# Mutating a minibinder against a Mycetocola head-tail adaptor protein

The target is a head-tail adaptor protein from Mycetocola, possibly a single domain of it.

Target sequence: MTRRVSETADWFRFVSGGEDPHGQPIGSFAPAAPLPVLAVEEMTSTQPRTPGHDRLIRTATVYVPADSELSVHDRVSLRGRTYAVESEPRSWWHPSMGPMGMVVDLRHVQG

The binder is a helical miniprotein of 66 residues.

Starting design: SSREEFKEFIDLAASLADKFQEYEEKKESKEIEKLKNKFKKALQKGELDLDKAEEFIKEFERLKNQ

This is the structural model for those sequences.
């Protein structure tokens, strides 16, 4: 771990085919492309569903290069799990350095 | 833990960016500008980890004190 240059995830760009009648996106995913990931925070929480039966919710936050082309609905395979990009990536900009990278919130998807 | 490593990386990168800004406001140095450009390139290429970030900090401090 001390010599890890960067972790590389698989990025699957969502190619929109429009929306269904309920406003849900329809489309397909482009083939995997490499995505450098400079930092990762994985989180697991529980959401009560019924008494005595909790659902596990897995999320991650990743830090990626500023020129990464991730957008909402894309998928990222990281550390053996597939995640969906949950919200627009948040750019981090520094007055002296310019673009520093993007913080991306991910939610685990089944399958 | 990945939570601690994520926060540590973000904090170190931000701290290093702040150090370059503060130094540039005080004086001009070709060596510091080269180090800044190497840091920017590493971020852009995704070739920066905690060990390398610490190396950048050590080199910055060395150059600042010469």
């Amino acid at each position: 771990m001390t010599r890890r240059v960067s972790e590389t995830a698989d990025w699957f760009r969502f190619v929109s085919g429009g929306e269904d009648p309920h406003g849900q996106p329809i489309g397909s995913f482009a083939p995997a492309a490499p995505l450098p990931v400079l930092a990762v925070e994985e989180m697991t929480s529980t959401q009560p569903r019924t008494p005595g039966h909790d659902r596990l919710i897995r999320t991650a936050t990743v830090y990626v290069p500023a020129d990464s082309e991730l957008s909402v609905h894309d998928r990222v395979s990281l550390r053996g799990r597939t995640y969906a990009v949950e919200s627009e990536p948040r750019s981090w900009w520094h007055p002296s350095m310019g673009p520093m990278g993007m913080v991306v919130d991910l939610r685990h998807v089944q399958g | 833990s990945s939570r601690e490593e994520f926060k540590e990386f973000i904090d170190l990168a931000a701290s290093l960016a702040d150090k370059f800004q503060e130094y540039e406001e005080k004086k001009e140095s070709k060596e510091i500008e080269k180090l800044k450009n190497k840091f920017k390139k590493a971020l852009q290429k995704g070739e920066l980890d905690l060990d390398k970030a610490e190396e950048f900090i050590k080199e910055f401090e060395r150059l600042k004190n010469q």

The site on the target spans strand residues L38 to E42, T61 and Y63, a patch formed by W92, H94, S96, M97 and M100, and the N-terminal loop around R3 to S6. The binder's first helix crosses the strands, its second meets the methionines, and the loop that follows lies against the target's N-terminus.

Nothing here is measured in a laboratory: structures and effects alike come from computational prediction. Each step mutates the current lead, initially the starting design, and is compared with it.

## 1. L50I

L50I is predicted to be neutral. Neither leucine nor its isomer makes a steady target contact from this position in the binder's third helix. The starting design remains the lead.

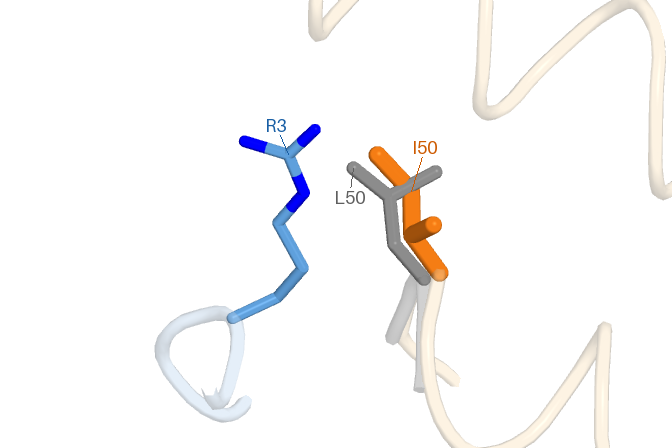
L50I near target R3, with the old side chain gray, the new one orange and the target blue, as in all close-ups. Throughout, dashed lines are the polar contacts of just the one model drawn; the discussion ignores those that don't recur across predictions.

## 2. F9L

With F9L, predicted binding is weaker, and the mutation is dropped. In the first helix, F9 rests against target L38, A39 and Y63, whereas the leucine variant cannot be placed reliably. The smaller side chain probably covers this nonpolar surface less well.

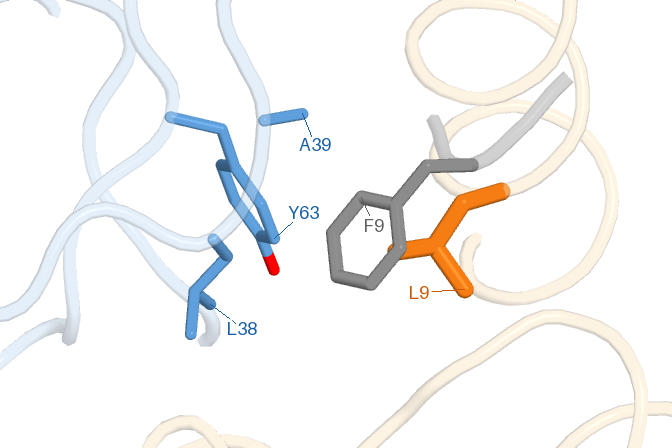
F9L with target L38, A39 and Y63.

## 3. Q21Y and D51E

The combination of Q21Y and D51E ranks worse and is not kept. Binder Q21 lies against target H94 and S96, while D51 only grazes target T2 and R3. The variant's binding position is uncertain, and neither mutation can be singled out.

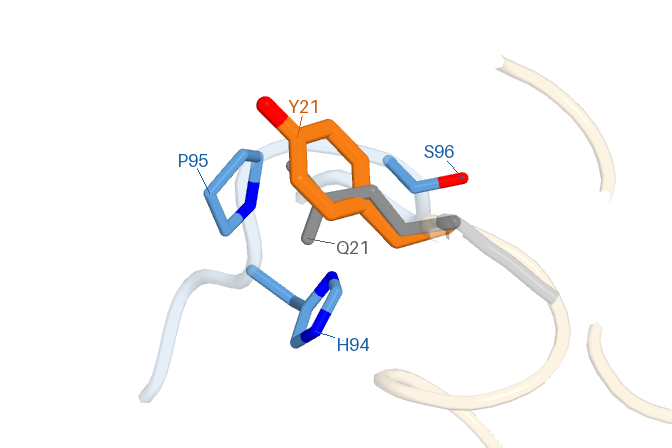
Q21Y with target H94, P95 and S96.

## 4. K40L

K40L is predicted to be deleterious, so lysine stays. From the second helix, K40 leans on target M97. Leucine would seem a reasonable partner for methionine, but the variant yields no dependable model, suggesting that hydrophobicity alone is insufficient here.

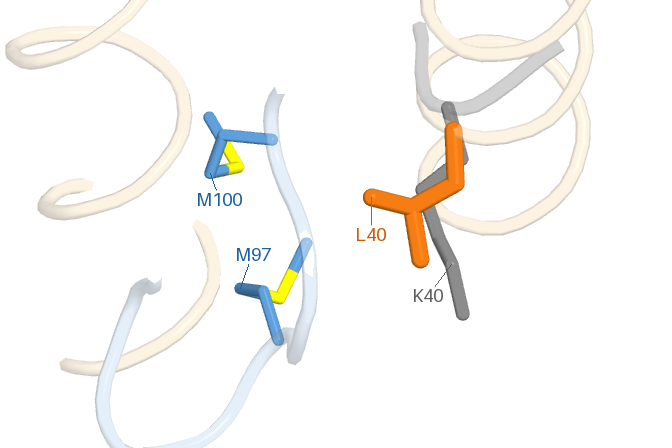
K40L with target M97 and M100.

## 5. D49T

D49T leaves predicted binding about the same. This loop position trades contact with target R4 and V5 for contact with S6, and binder E8 gains a salt bridge to target R3. The rearrangement brings no net advantage and is not adopted.

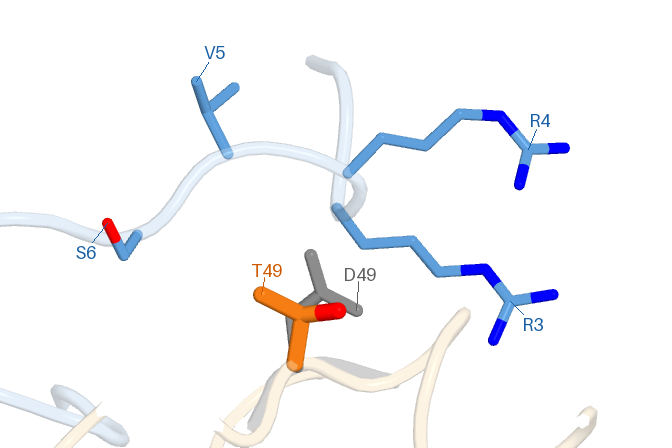
D49T with target R3, R4, V5 and S6.

## 6. L43N and D49N

Together, L43N and D49N rank level with the current lead, which is retained. In the second helix, L43's packing against target M100 gives way to hydrogen bonds with Y63 and the M100 backbone. N49 keeps its contacts with target R4 and V5 and adds a hydrogen bond to the R4 backbone, while binder D51 and E54 form salt bridges with target R3. These polar gains may offset the lost packing.

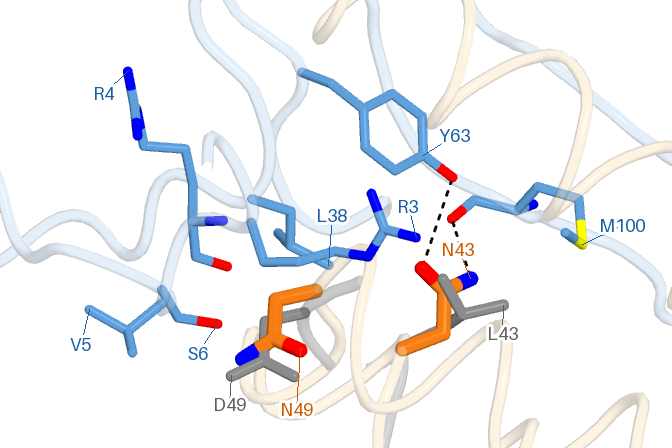
L43N and D49N with target R3 to S6, L38, Y63 and M100.

## 7. F20W and E24R

F20W with E24R is predicted to destabilize the complex, and both are discarded. In the first helix, F20 just brushes target M97, and E24 hydrogen-bonds to target S96. Added bulk or charge reversal could be responsible, but the variant is modelled too uncertainly to tell.

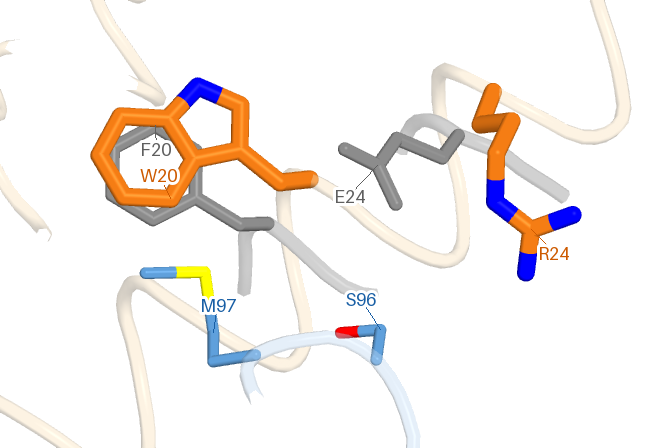
F20W and E24R with target S96 and M97.

## 8. A14E and D49T

Predicted binding is far stronger with A14E and D49T, and this design becomes the current lead. In the first helix, E14 packs against target W92, as alanine did. T49 contacts target R4, V5 and S6, and binder E54 gains a salt bridge to target R3, although binder G46 loses its backbone hydrogen bond to target S6.

Because D49T alone was neutral, the gain appears to need glutamate, alone or in partnership with threonine. Its longer side chain may cover more of the tryptophan ring.

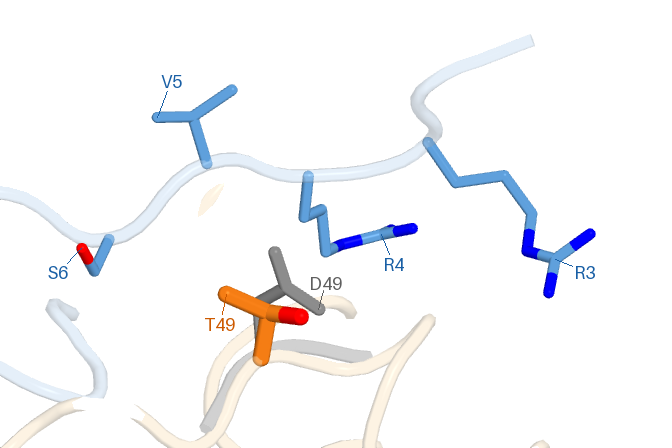
D49T with target R3, R4, V5 and S6.

## 9. L50W

L50W ranks far worse and is rejected. Tryptophan reaches target R3 and R4, where leucine had no steady contact, and binder E5 gains a backbone hydrogen bond to target R4. However, binder A13 loses contact with target W92. The large ring may shift the binder away from a more valuable interaction.

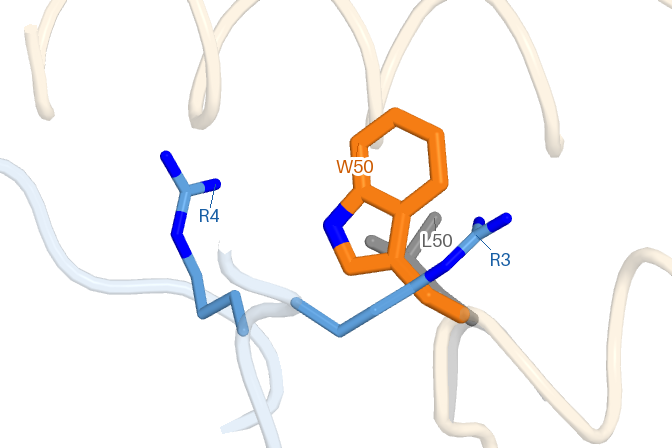
L50W with target R3 and R4.

## 10. L50I

On the current lead, L50I is predicted to be strongly beneficial, and it is carried forward. Isoleucine itself only skims target R4, so the effect is probably indirect. Binder F9 and L43 now pack against target W92, and binder E14 hydrogen-bonds to it. In exchange, binder F6, F9 and I10 lose contact with target V62, Y63 and W92, respectively.

The branched side chain may reseat the helices around W92. The same mutation was neutral in step 1, so its value depends on the surrounding sequence.

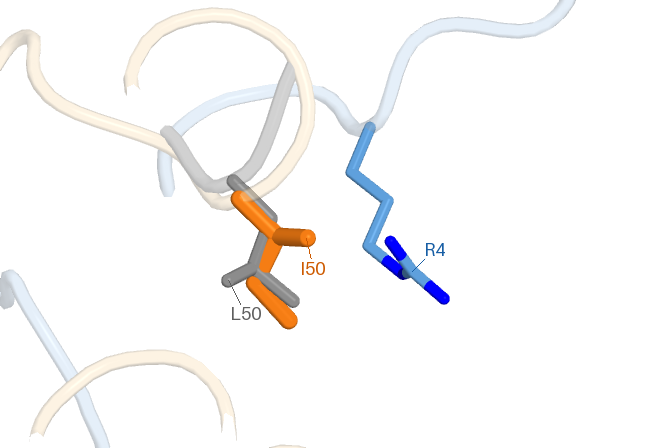
L50I with target R4.

## 11. F39Q and E55Q

The pair F39Q and E55Q weakens predicted binding and is set aside. In the second helix, F39 contacts target M97 and M100, but glutamine retains only M97. Position 55 has no steady target contact in either form. New salt bridges from binder D51 and E54 to target R3 do not compensate. Lost aromatic packing is the likelier cause, although it is not tested alone.

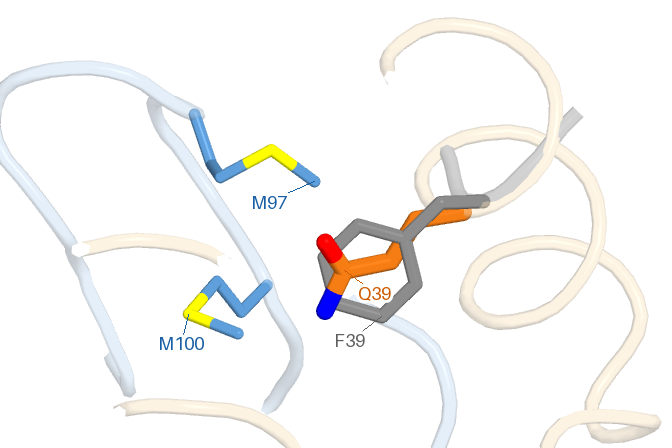
F39Q with target M97 and M100.

## 12. E14K

E14K is predicted to be deleterious, and glutamate is kept. Lysine still lies against target W92 but loses the hydrogen bond, consistent with its inability to accept one from the indole NH. Binder F9 and L43 also leave W92, with F9 returning to target Y63.

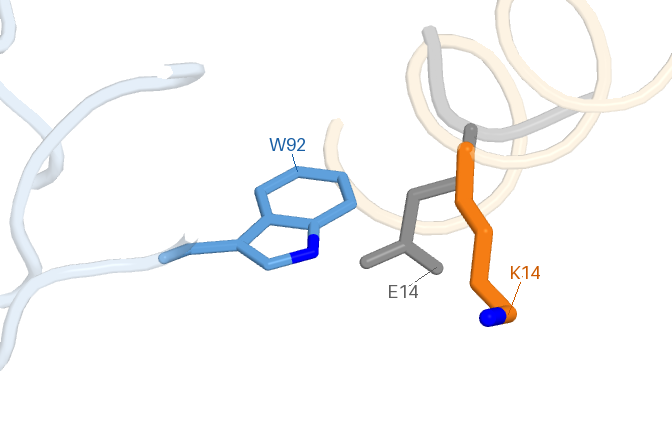
E14K with target W92.

## 13. K40Y

K40Y is predicted to destabilize the complex greatly, leaving the lead unchanged. Tyrosine keeps the contact with target M97, adds packing on P99 and hydrogen-bonds to the P99 backbone. Meanwhile, binder K36 loses its hydrogen bond to the target S96 backbone, and binder F9 leaves target W92. Taken with K40L, this suggests that lysine's flexibility or charge matters here.

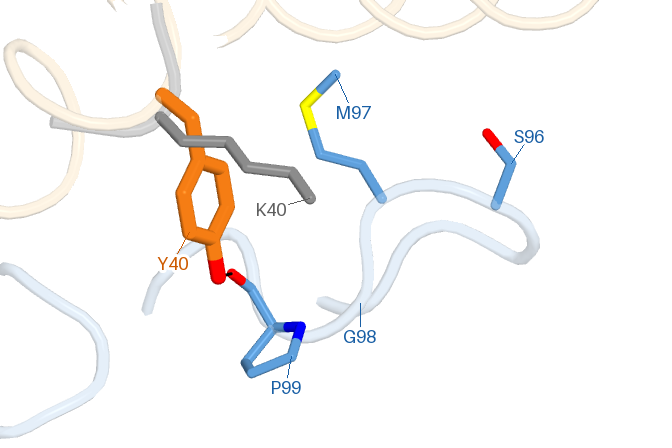
K40Y with target S96, M97, G98 and P99.

## 14. Q21E and I50H

A variant carrying Q21E and I50H ranks far worse and is abandoned. It puts a charge where Q21 meets target H94 and S96, and a polar ring where I50 skims target R4. No trustworthy binding arrangement emerges, so the two effects cannot be separated.

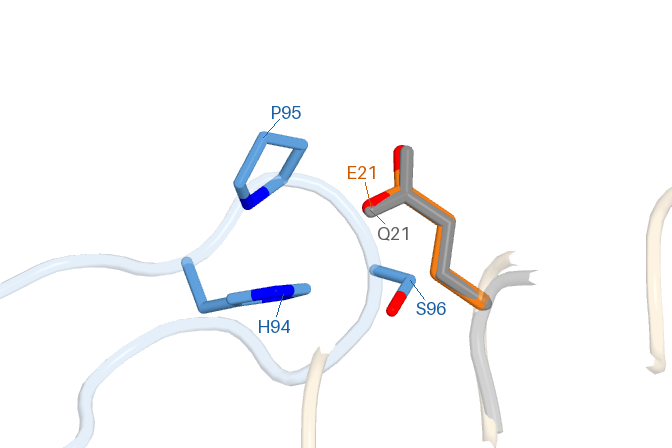
Q21E with target H94, P95 and S96.

## 15. K45M

Predicted binding is much weaker with K45M, which is not retained. In the second helix, K45 has only marginal contact with target P36 and P65, and methionine with P36 alone. These local contacts do not explain the effect, although binder F9 and L43 again lose their packing against target W92.

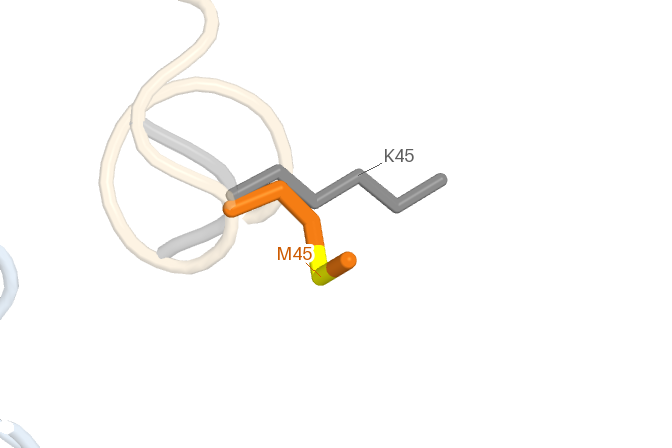
K45M, with no target residue close enough to be drawn.

## 16. L43E

L43E is predicted to be strongly deleterious, so leucine remains. L43 sits against target L38, W92 and M100. Glutamate keeps L38 and M100 and hydrogen-bonds to target Y63, but loses W92. Binder F9 also leaves W92, and the E14 hydrogen bond to it disappears. Asparagine was tolerated here in step 6, on the starting design and alongside D49N, so the problem may be charge in a nonpolar setting more than polarity itself.

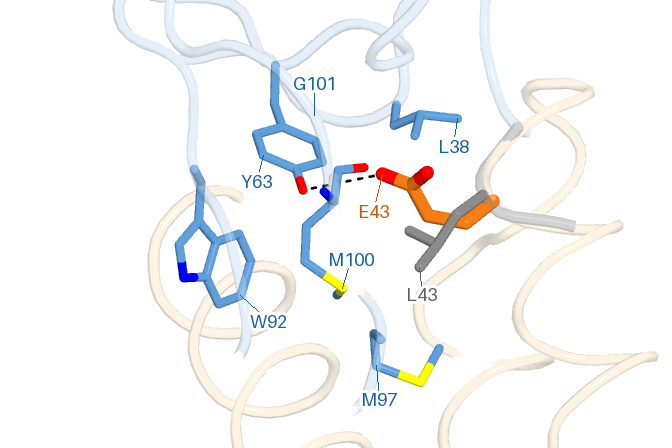
L43E with target L38, Y63, W92, M97, M100 and G101.

## The resulting design

The best design is the one from step 10, carrying A14E, D49T and L50I. It ranks far better than the start, and its interface is predicted with confidence.

Final sequence: SSREEFKEFIDLAESLADKFQEYEEKKESKEIEKLKNKFKKALQKGELTIDKAEEFIKEFERLKNQ

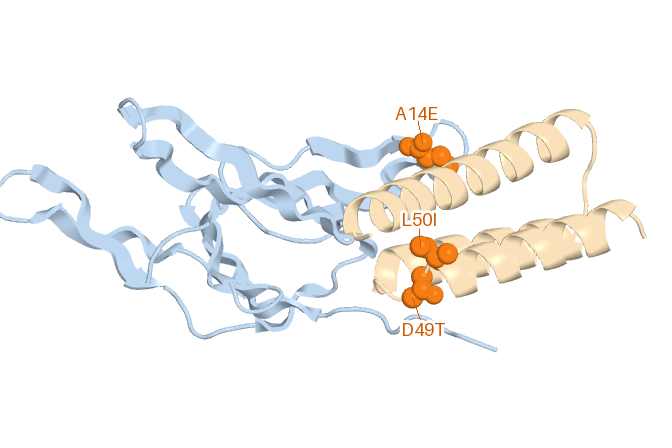
The final complex, with the target pale blue, the binder pale orange and side chains that differ from the start as orange spheres.

## What the predictions favor

The predictions favor a binder that gathers around target W92, with nonpolar F9, A13 and L43 against it and glutamate at position 14 accepting a hydrogen bond. On the strands, binder F6 and I10 cover target Y63, and binder R3 pairs with target E41, although these three positions are untested.

At the target's H94 to M100 patch, the preferred design keeps an aromatic F39, polar D18 and Q21, and lysines at 36 and 40. Near the target's N-terminus, it has threonine at 49 and isoleucine at 50, the latter helping only once E14 and T49 are present.

The predictions argue against shrinking F9 to leucine, placing lysine at 14 or glutamate at 43, putting tryptophan at 50, and replacing K40 or K45 with hydrophobic residues. Extra contacts at the edge of the site appear to count for little when packing around target W92 is lost.